Substitutions in a nanobody designed against a FimD/PapC C-terminal domain

The target, from a FimD/PapC C-terminal domain-containing protein of Enterobacteriaceae: VLLAVKMADGGIPPMGAEVMNSEGAVIGMVGQGGQVYARISTPSGSLLVRWGKGANRRCRVPYQFDMHSPENVIYLTTTCERK

The starting nanobody (VHH, 118 residues): QVQLVETGGGLVQAGGSLRLSCATSGFTGSPDFMGWYRQAPGKERELVASIILGYFINYADSVKGRFTISRDNAKNTISLEMNSLKPDDTAVYYCNIFDFNHPGKRNWGQGTQVTVSS

Predicted structure:
Amino acid sequence: VLLAVKMADGGIPPMGAEVMNSEGAVIGMVGQGGQVYARISTPSGSLLVRWGKGANRRCRVPYQFDMHSPENVIYLTTTCERK
Amino acid sequence: QVQLVETGGGLVQAGGSLRLSCATSGFTGSPDFMGWYRQAPGKERELVASIILGYFINYADSVKGRFTISRDNAKNTISLEMNSLKPDDTAVYYCNIFDFNHPGKRNWGQGTQVTVSS
Repeated sequence: VLLAVKMADGGIPPMGAEVMNSEGAVIGMVGQGGQVYARISTPSGSLLVRWGKGANRRCRVPYQFDMHSPENVIYLTTTCERK
Repeated sequence: QVQLVETGGGLVQAGGSLRLSCATSGFTGSPDFMGWYRQAPGKERELVASIILGYFINYADSVKGRFTISRDNAKNTISLEMNSLKPDDTAVYYCNIFDFNHPGKRNWGQGTQVTVSS
């Protein structure tokens, strides 16, 4: 899955930020331009994008997809919330 | 267990070039993430170049157009070609690889020192 994300202040997560599922496993990584590359195995949930310690170095991306195959590339533009 | 050996660093004048190599072992298959990081004294380690899912190539803005990441499939090595080097590129450079959906801790090599003089 490929997502383009922005934070509420118009910034983007830094390249190299880790993307985690609700179980805490690293399932992806942020590339250039705020692009999230991740292997998502469930049709809905929330991703944690983290690049450091503390609440100001993380944000969350809720997602919901219709998935028929994990090999498909899904392109979305969405907001990464600092909650 | 993944083992990483970085080589190719050295002292160069500004404007010069270096090619770093990363020998990887202990990893089966093609990694989801392959990348080069750097860390200058007193700063956090930062990702400068990556290959994601075998074909998405990304560069930090500070190195775009000057650095090239590549993989030699036959030798399980990852290279970073660095051109037009600047004093601000001075750092210890590290490579790393891992698969997504794998919660294991990442192992880091000792890195290779790159020093760029003005």

The site is mostly a face of target strands. The nanobody's CDR2 lays I52 and F56 against target Y37, while N58 and Y59 hydrogen-bond to target Q32. From CDR3, F100 covers target I27, G28, M29 and R39, and F98 joins CDR1's F33 on target M29. Salt bridges link binder D32, E44 and R106 to target R39, R57 and E18, respectively.

All structures and outcomes here are computed, and none has been measured. Numbering is sequential along each chain and follows no antibody scheme. Each step substitutes binder residues in the current lead, initially the starting nanobody, and is compared with it.

Step 1 is Y59F, which ranks about level with the current lead and is not kept. Y59 bonds to target Q32 through its backbone, and F59 does the same, so the tyrosine hydroxyl appears dispensable. Binder F98 also picks up target V26, to no evident benefit.

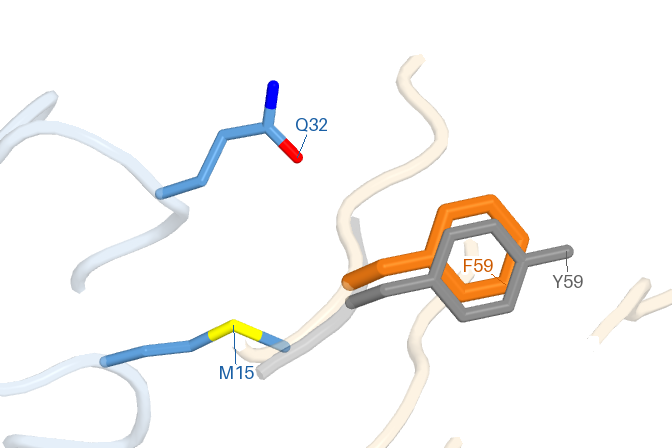
Y59F beside target M15 and Q32, with the old side chain in gray, the new one in orange and target residues in blue. Each close-up shows one of several predicted models, with close polar atoms joined by dashes; the text goes by what most predictions agree on, which may be fewer bonds.

Step 2 combines F56Y and Y59K, and predicted binding is essentially unchanged. Y56 still rests on target Y37 and adds a hydrogen bond to target Y75, while K59 keeps the backbone bond to target Q32. Elsewhere, binder F98 gains target V26 and binder E44 loses its salt bridge. A new hydrogen bond need not bring a net gain, since its partners give up bonds to water. The current lead stays.

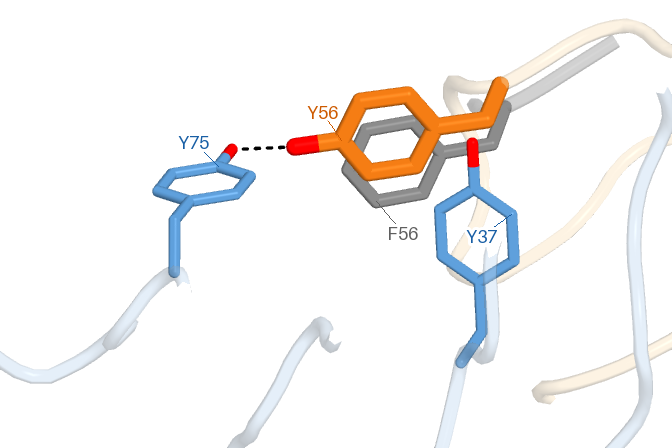
F56Y with target Y37 and Y75.

In step 3, I52P with F100L is predicted to destabilize the complex severely. The variant cannot be placed reliably on the target, so only the old contacts can guide us. I52 lay against target Y37, and F100 spread over target I27 to M29 and R39. Proline could distort CDR2, and leucine lacks the broad face of a ring, but either or both may be responsible.

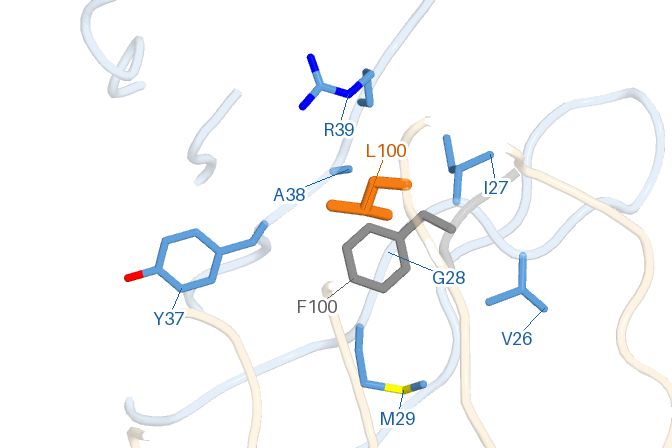
F100L with target V26 to M29 and Y37 to R39.

Step 4 tries D32V, and the ranking hardly moves. The salt bridge to target R39 gives way to nonpolar contact with target G28 and M29, and the nanobody shifts. Binder L53 now meets target Y37 and A38, and binder Y55 reaches target L2. In exchange, binder E44 loses its salt bridge, L47 leaves target G16 and N58 leaves target M15. Gains and losses may simply cancel, and D32 is retained.

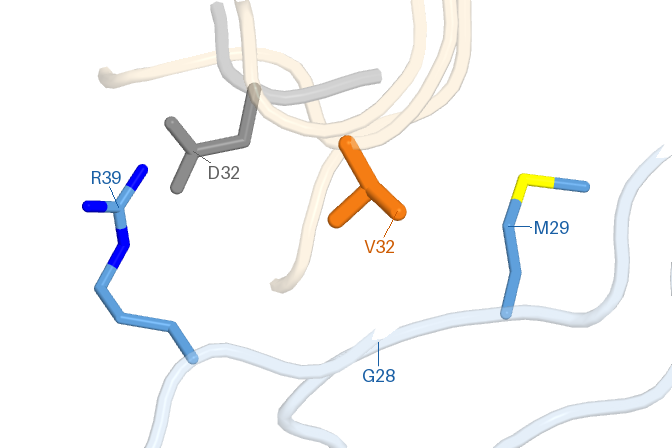
D32V with target G28, M29 and R39.

With N58Y and Y59S in step 5, predicted binding is far weaker. N58 had nestled against target M15, G31 and Q32 and hydrogen-bonded to the Q32 backbone, and the variant has no dependable binding position. A tyrosine may be too large for that spot, though this pair alone cannot separate it from the serine next door.

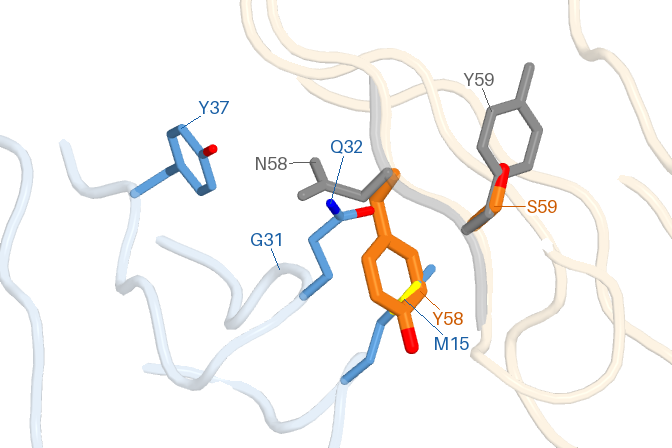
N58Y and Y59S laid onto the earlier design's pose, with target M15, G31, Q32 and Y37.

Step 6 pairs F56L with Y59H, and the variant ranks lower. L56 still touches target Y37, H59 keeps the backbone bond to target Q32, and binder F98 gains target V26, so the contacts offer no clear explanation. Leucine may fit against the target's tyrosine less well than a ring does, but the histidine could also contribute.

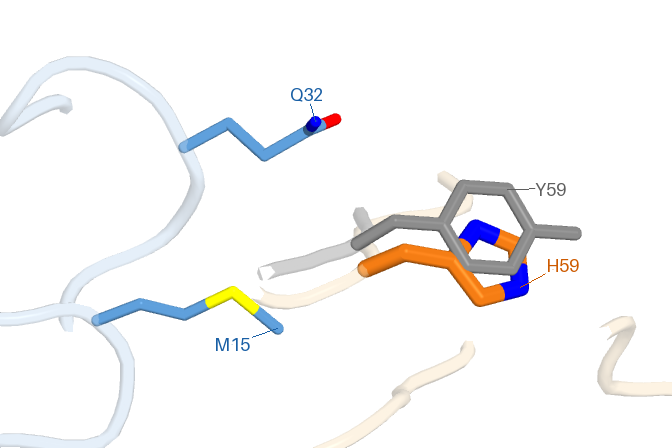
Y59H with target M15 and Q32.

Step 7 brings L53G and F100I, which together are predicted to destabilize the complex greatly. No trustworthy arrangement of the two proteins emerges. L53 only grazed target R39, but glycine could loosen CDR2, while isoleucine replaces the ring that covered target I27 to M29. As in step 3, the loss of F100 is suspect but not isolated.

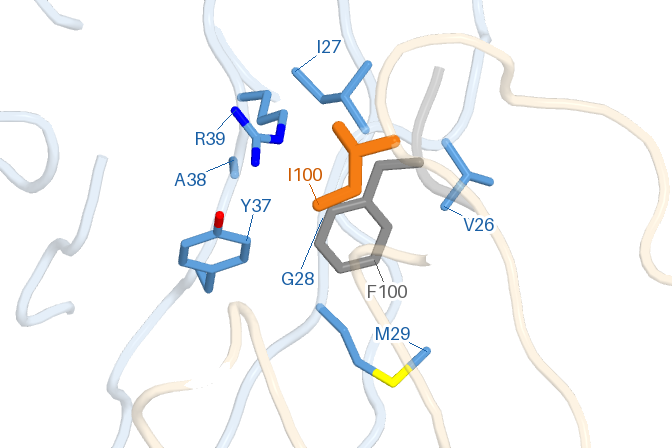
F100I with target V26 to M29 and Y37 to R39.

Step 8 is Y59S alone, and predicted binding stays about the same. Serine preserves the backbone bond to target Q32, so even the ring seems unnecessary here. This points to N58Y as the likely cause of the drop in step 5. The current lead is unchanged.

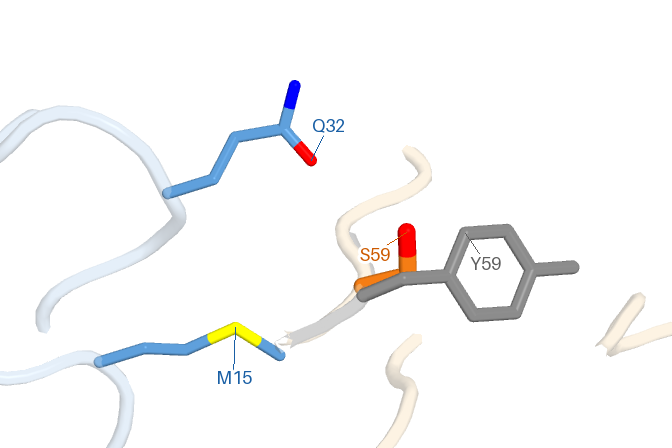
Y59S with target M15 and Q32.

S50K, in step 9, ranks far lower. S50 made only slight contact with target M15, yet with lysine the model cannot settle on a complex. A plausible reading is that the serine sits where there is little spare room, and a long, charged side chain is hard to bury there. A residue with little contact is not necessarily free to change.

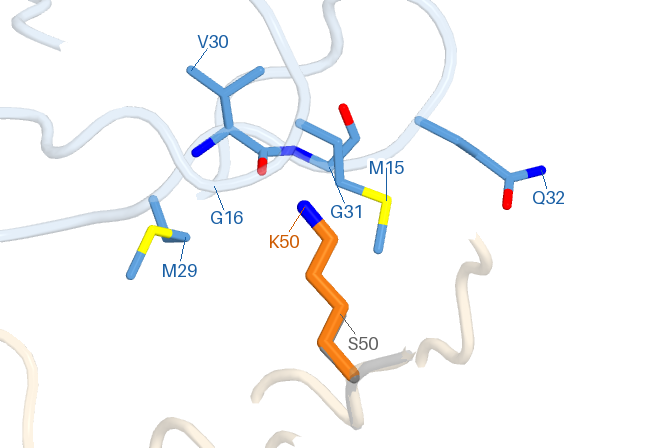
S50K laid onto the earlier design's pose, with target M15, G16 and M29 to Q32.

Step 10 makes N58Y and Y59P, and predicted binding is much weaker, with no reliable placement. The asparagine's fit against target M15, G31 and Q32 is again removed. Proline also has no backbone NH and could disturb the neighboring bond to target Q32. Given steps 5 and 8, however, N58Y may well be enough to explain the result.

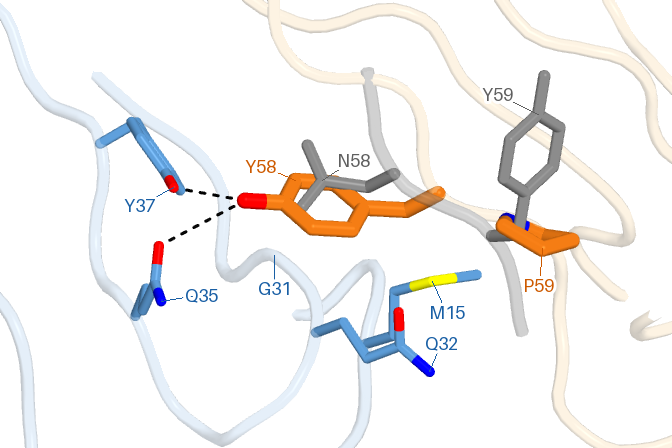
N58Y and Y59P with target M15, G31, Q32, Q35 and Y37.

Step 11 is L53F, which is predicted to stabilize the complex. Where leucine just brushed target R39, phenylalanine lies against target Y37, A38 and R39. The larger, flat side chain probably covers strand surface that leucine left open. Binder F100 trades target R39 for V26, while binder L47 loses target G16 and the E44 salt bridge goes. As this is a single substitution, the gain belongs to F53, and the variant becomes the current lead.

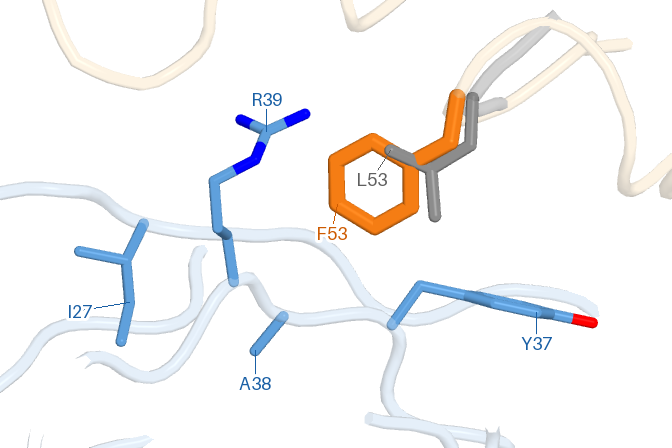
L53F with target I27, Y37, A38 and R39.

In step 12, P31R with G104S ranks higher. Neither position holds a steady contact with the target, before or after. Binder F56 gains target A4, while binder F98 loses target M29 and P103 loses target V26. These changes do not explain the gain, which might come from altered CDR1 or CDR3 conformations. Both substitutions join F53 in the current lead, with no way to divide the credit.

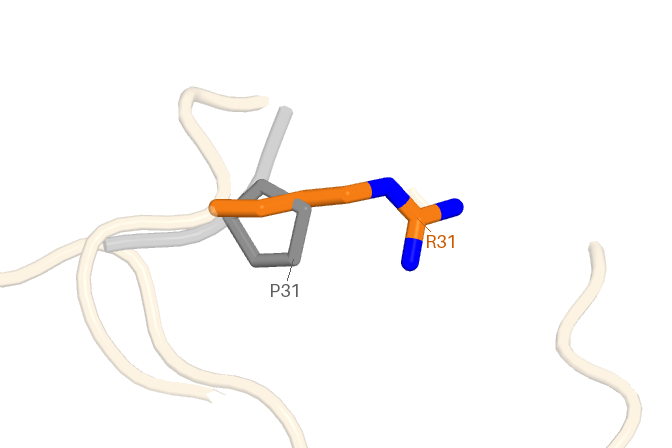
P31R, with no target residue close enough to be drawn.

Step 13 introduces I52L and F100I, and predicted binding is weaker. In the current lead, I52 touches target M29 and Y37, whereas L52 reaches only Y37. Likewise, F100 spans target V26 to M29, whereas I100 keeps only I27 and G28. Binder Y55 gains target V73, F56 gains target L2, and N101 gains a hydrogen bond to the target V26 backbone, but these do not compensate. Both new residues lose target M29, suggesting that shape matters as well as hydrophobicity.

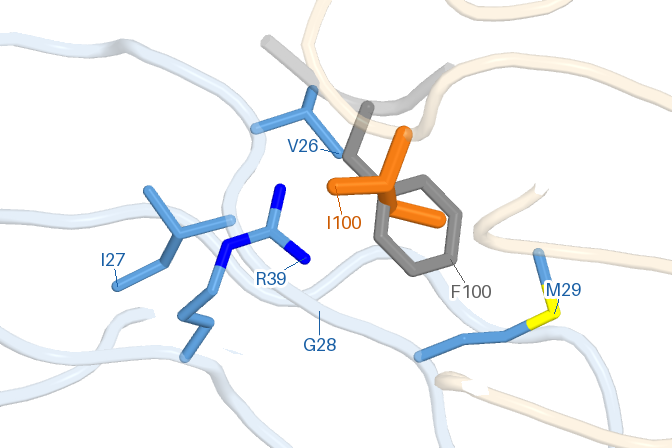
F100I with target V26 to M29 and R39.

I52S and F100M, in step 14, are predicted to destabilize the complex heavily, and the binding position becomes uncertain. Serine is small and polar where isoleucine spanned target M29 and Y37, and methionine is flexible where a rigid ring covered target V26 to M29. Both plausibly weaken the same nonpolar patch, though their effects cannot be separated.

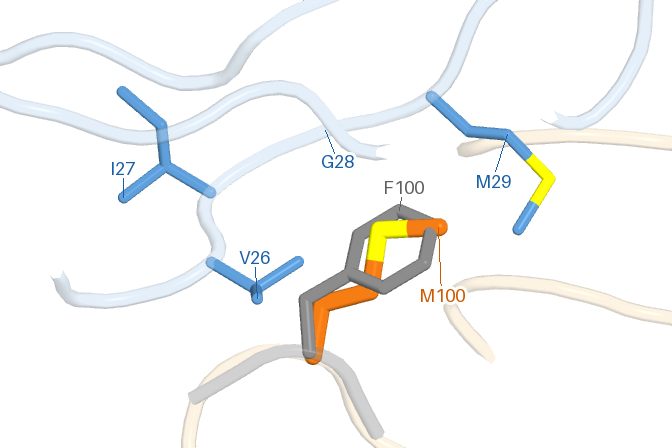
F100M laid onto the earlier design's pose, with target V26 to M29.

Step 15 tests Y59W, which ranks far below the current lead. Tryptophan makes only glancing contact with target M15 and Q32, and the backbone bond to Q32 is gone. Binder F56 loses target A4, and F100 loses target V26 and M29 while regaining R39. Binder L47 recovers target G16 and R106 bridges to target E18, evidently not enough. Phenylalanine, lysine and serine all kept the bond in the earlier background, so tryptophan's bulk may push the interface out of alignment.

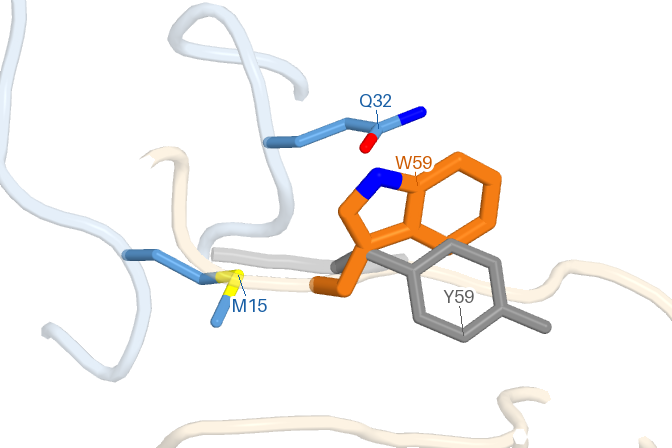
Y59W with target M15 and Q32.

Step 16 combines S30R and H102E, and predicted binding is stronger. S30 had no lasting target contact, whereas R30 lies against target R39, bringing like charges close together. Arginines can stack despite their charge, and binder D32, also paired with target R39, may ease the repulsion. Position 102 makes no steady contact as either histidine or glutamate, although its new charge could act at a distance. The explanation is tentative and neither substitution is isolated. Both are kept.

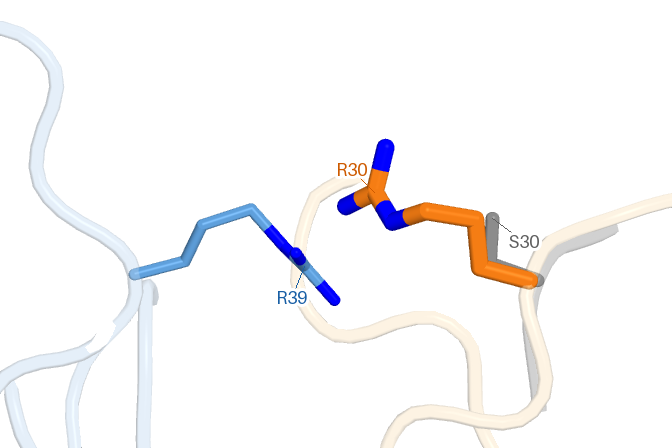
S30R with target R39.

The best design overall carries S30R, P31R, L53F, H102E and G104S. It ranks far higher than the start, and its interface is predicted with confidence.

Its sequence: QVQLVETGGGLVQAGGSLRLSCATSGFTGRRDFMGWYRQAPGKERELVASIIFGYFINYADSVKGRFTISRDNAKNTISLEMNSLKPDDTAVYYCNIFDFNEPSKRNWGQGTQVTVSS

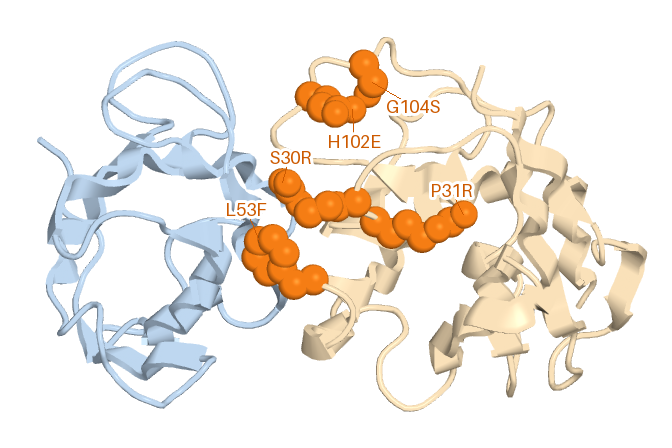
The whole final complex, with the target in pale blue, the binder in pale orange and side chains that differ from the start as orange spheres.

For this target, the predictions favor well-fitted nonpolar side chains over the strands around its M29 and Y37. On the binder, that means phenylalanine at 53 against target Y37 to R39 and L2, a ring at 56 against target Y37, and F33 on target M29. They also favor keeping I52 between target M29 and Y37, and F100 across target V26 to M29. Every variant that replaced either ranked lower, although always as part of a pair.

Around target M15 and Q32, the predictions favor a small residue at binder 50, asparagine at 58, and a residue at 59 that preserves the backbone hydrogen bond, as tyrosine, phenylalanine, serine and lysine do. They disfavor lysine at 50, tryptophan at 59 and, very likely, tyrosine at 58. Salt bridges look more negotiable, since those of binder D32 and E44 could be lost without a net predicted penalty. The substitutions at 30, 31, 102 and 104 are favored as the pairs in which they arrived, with their individual roles unresolved.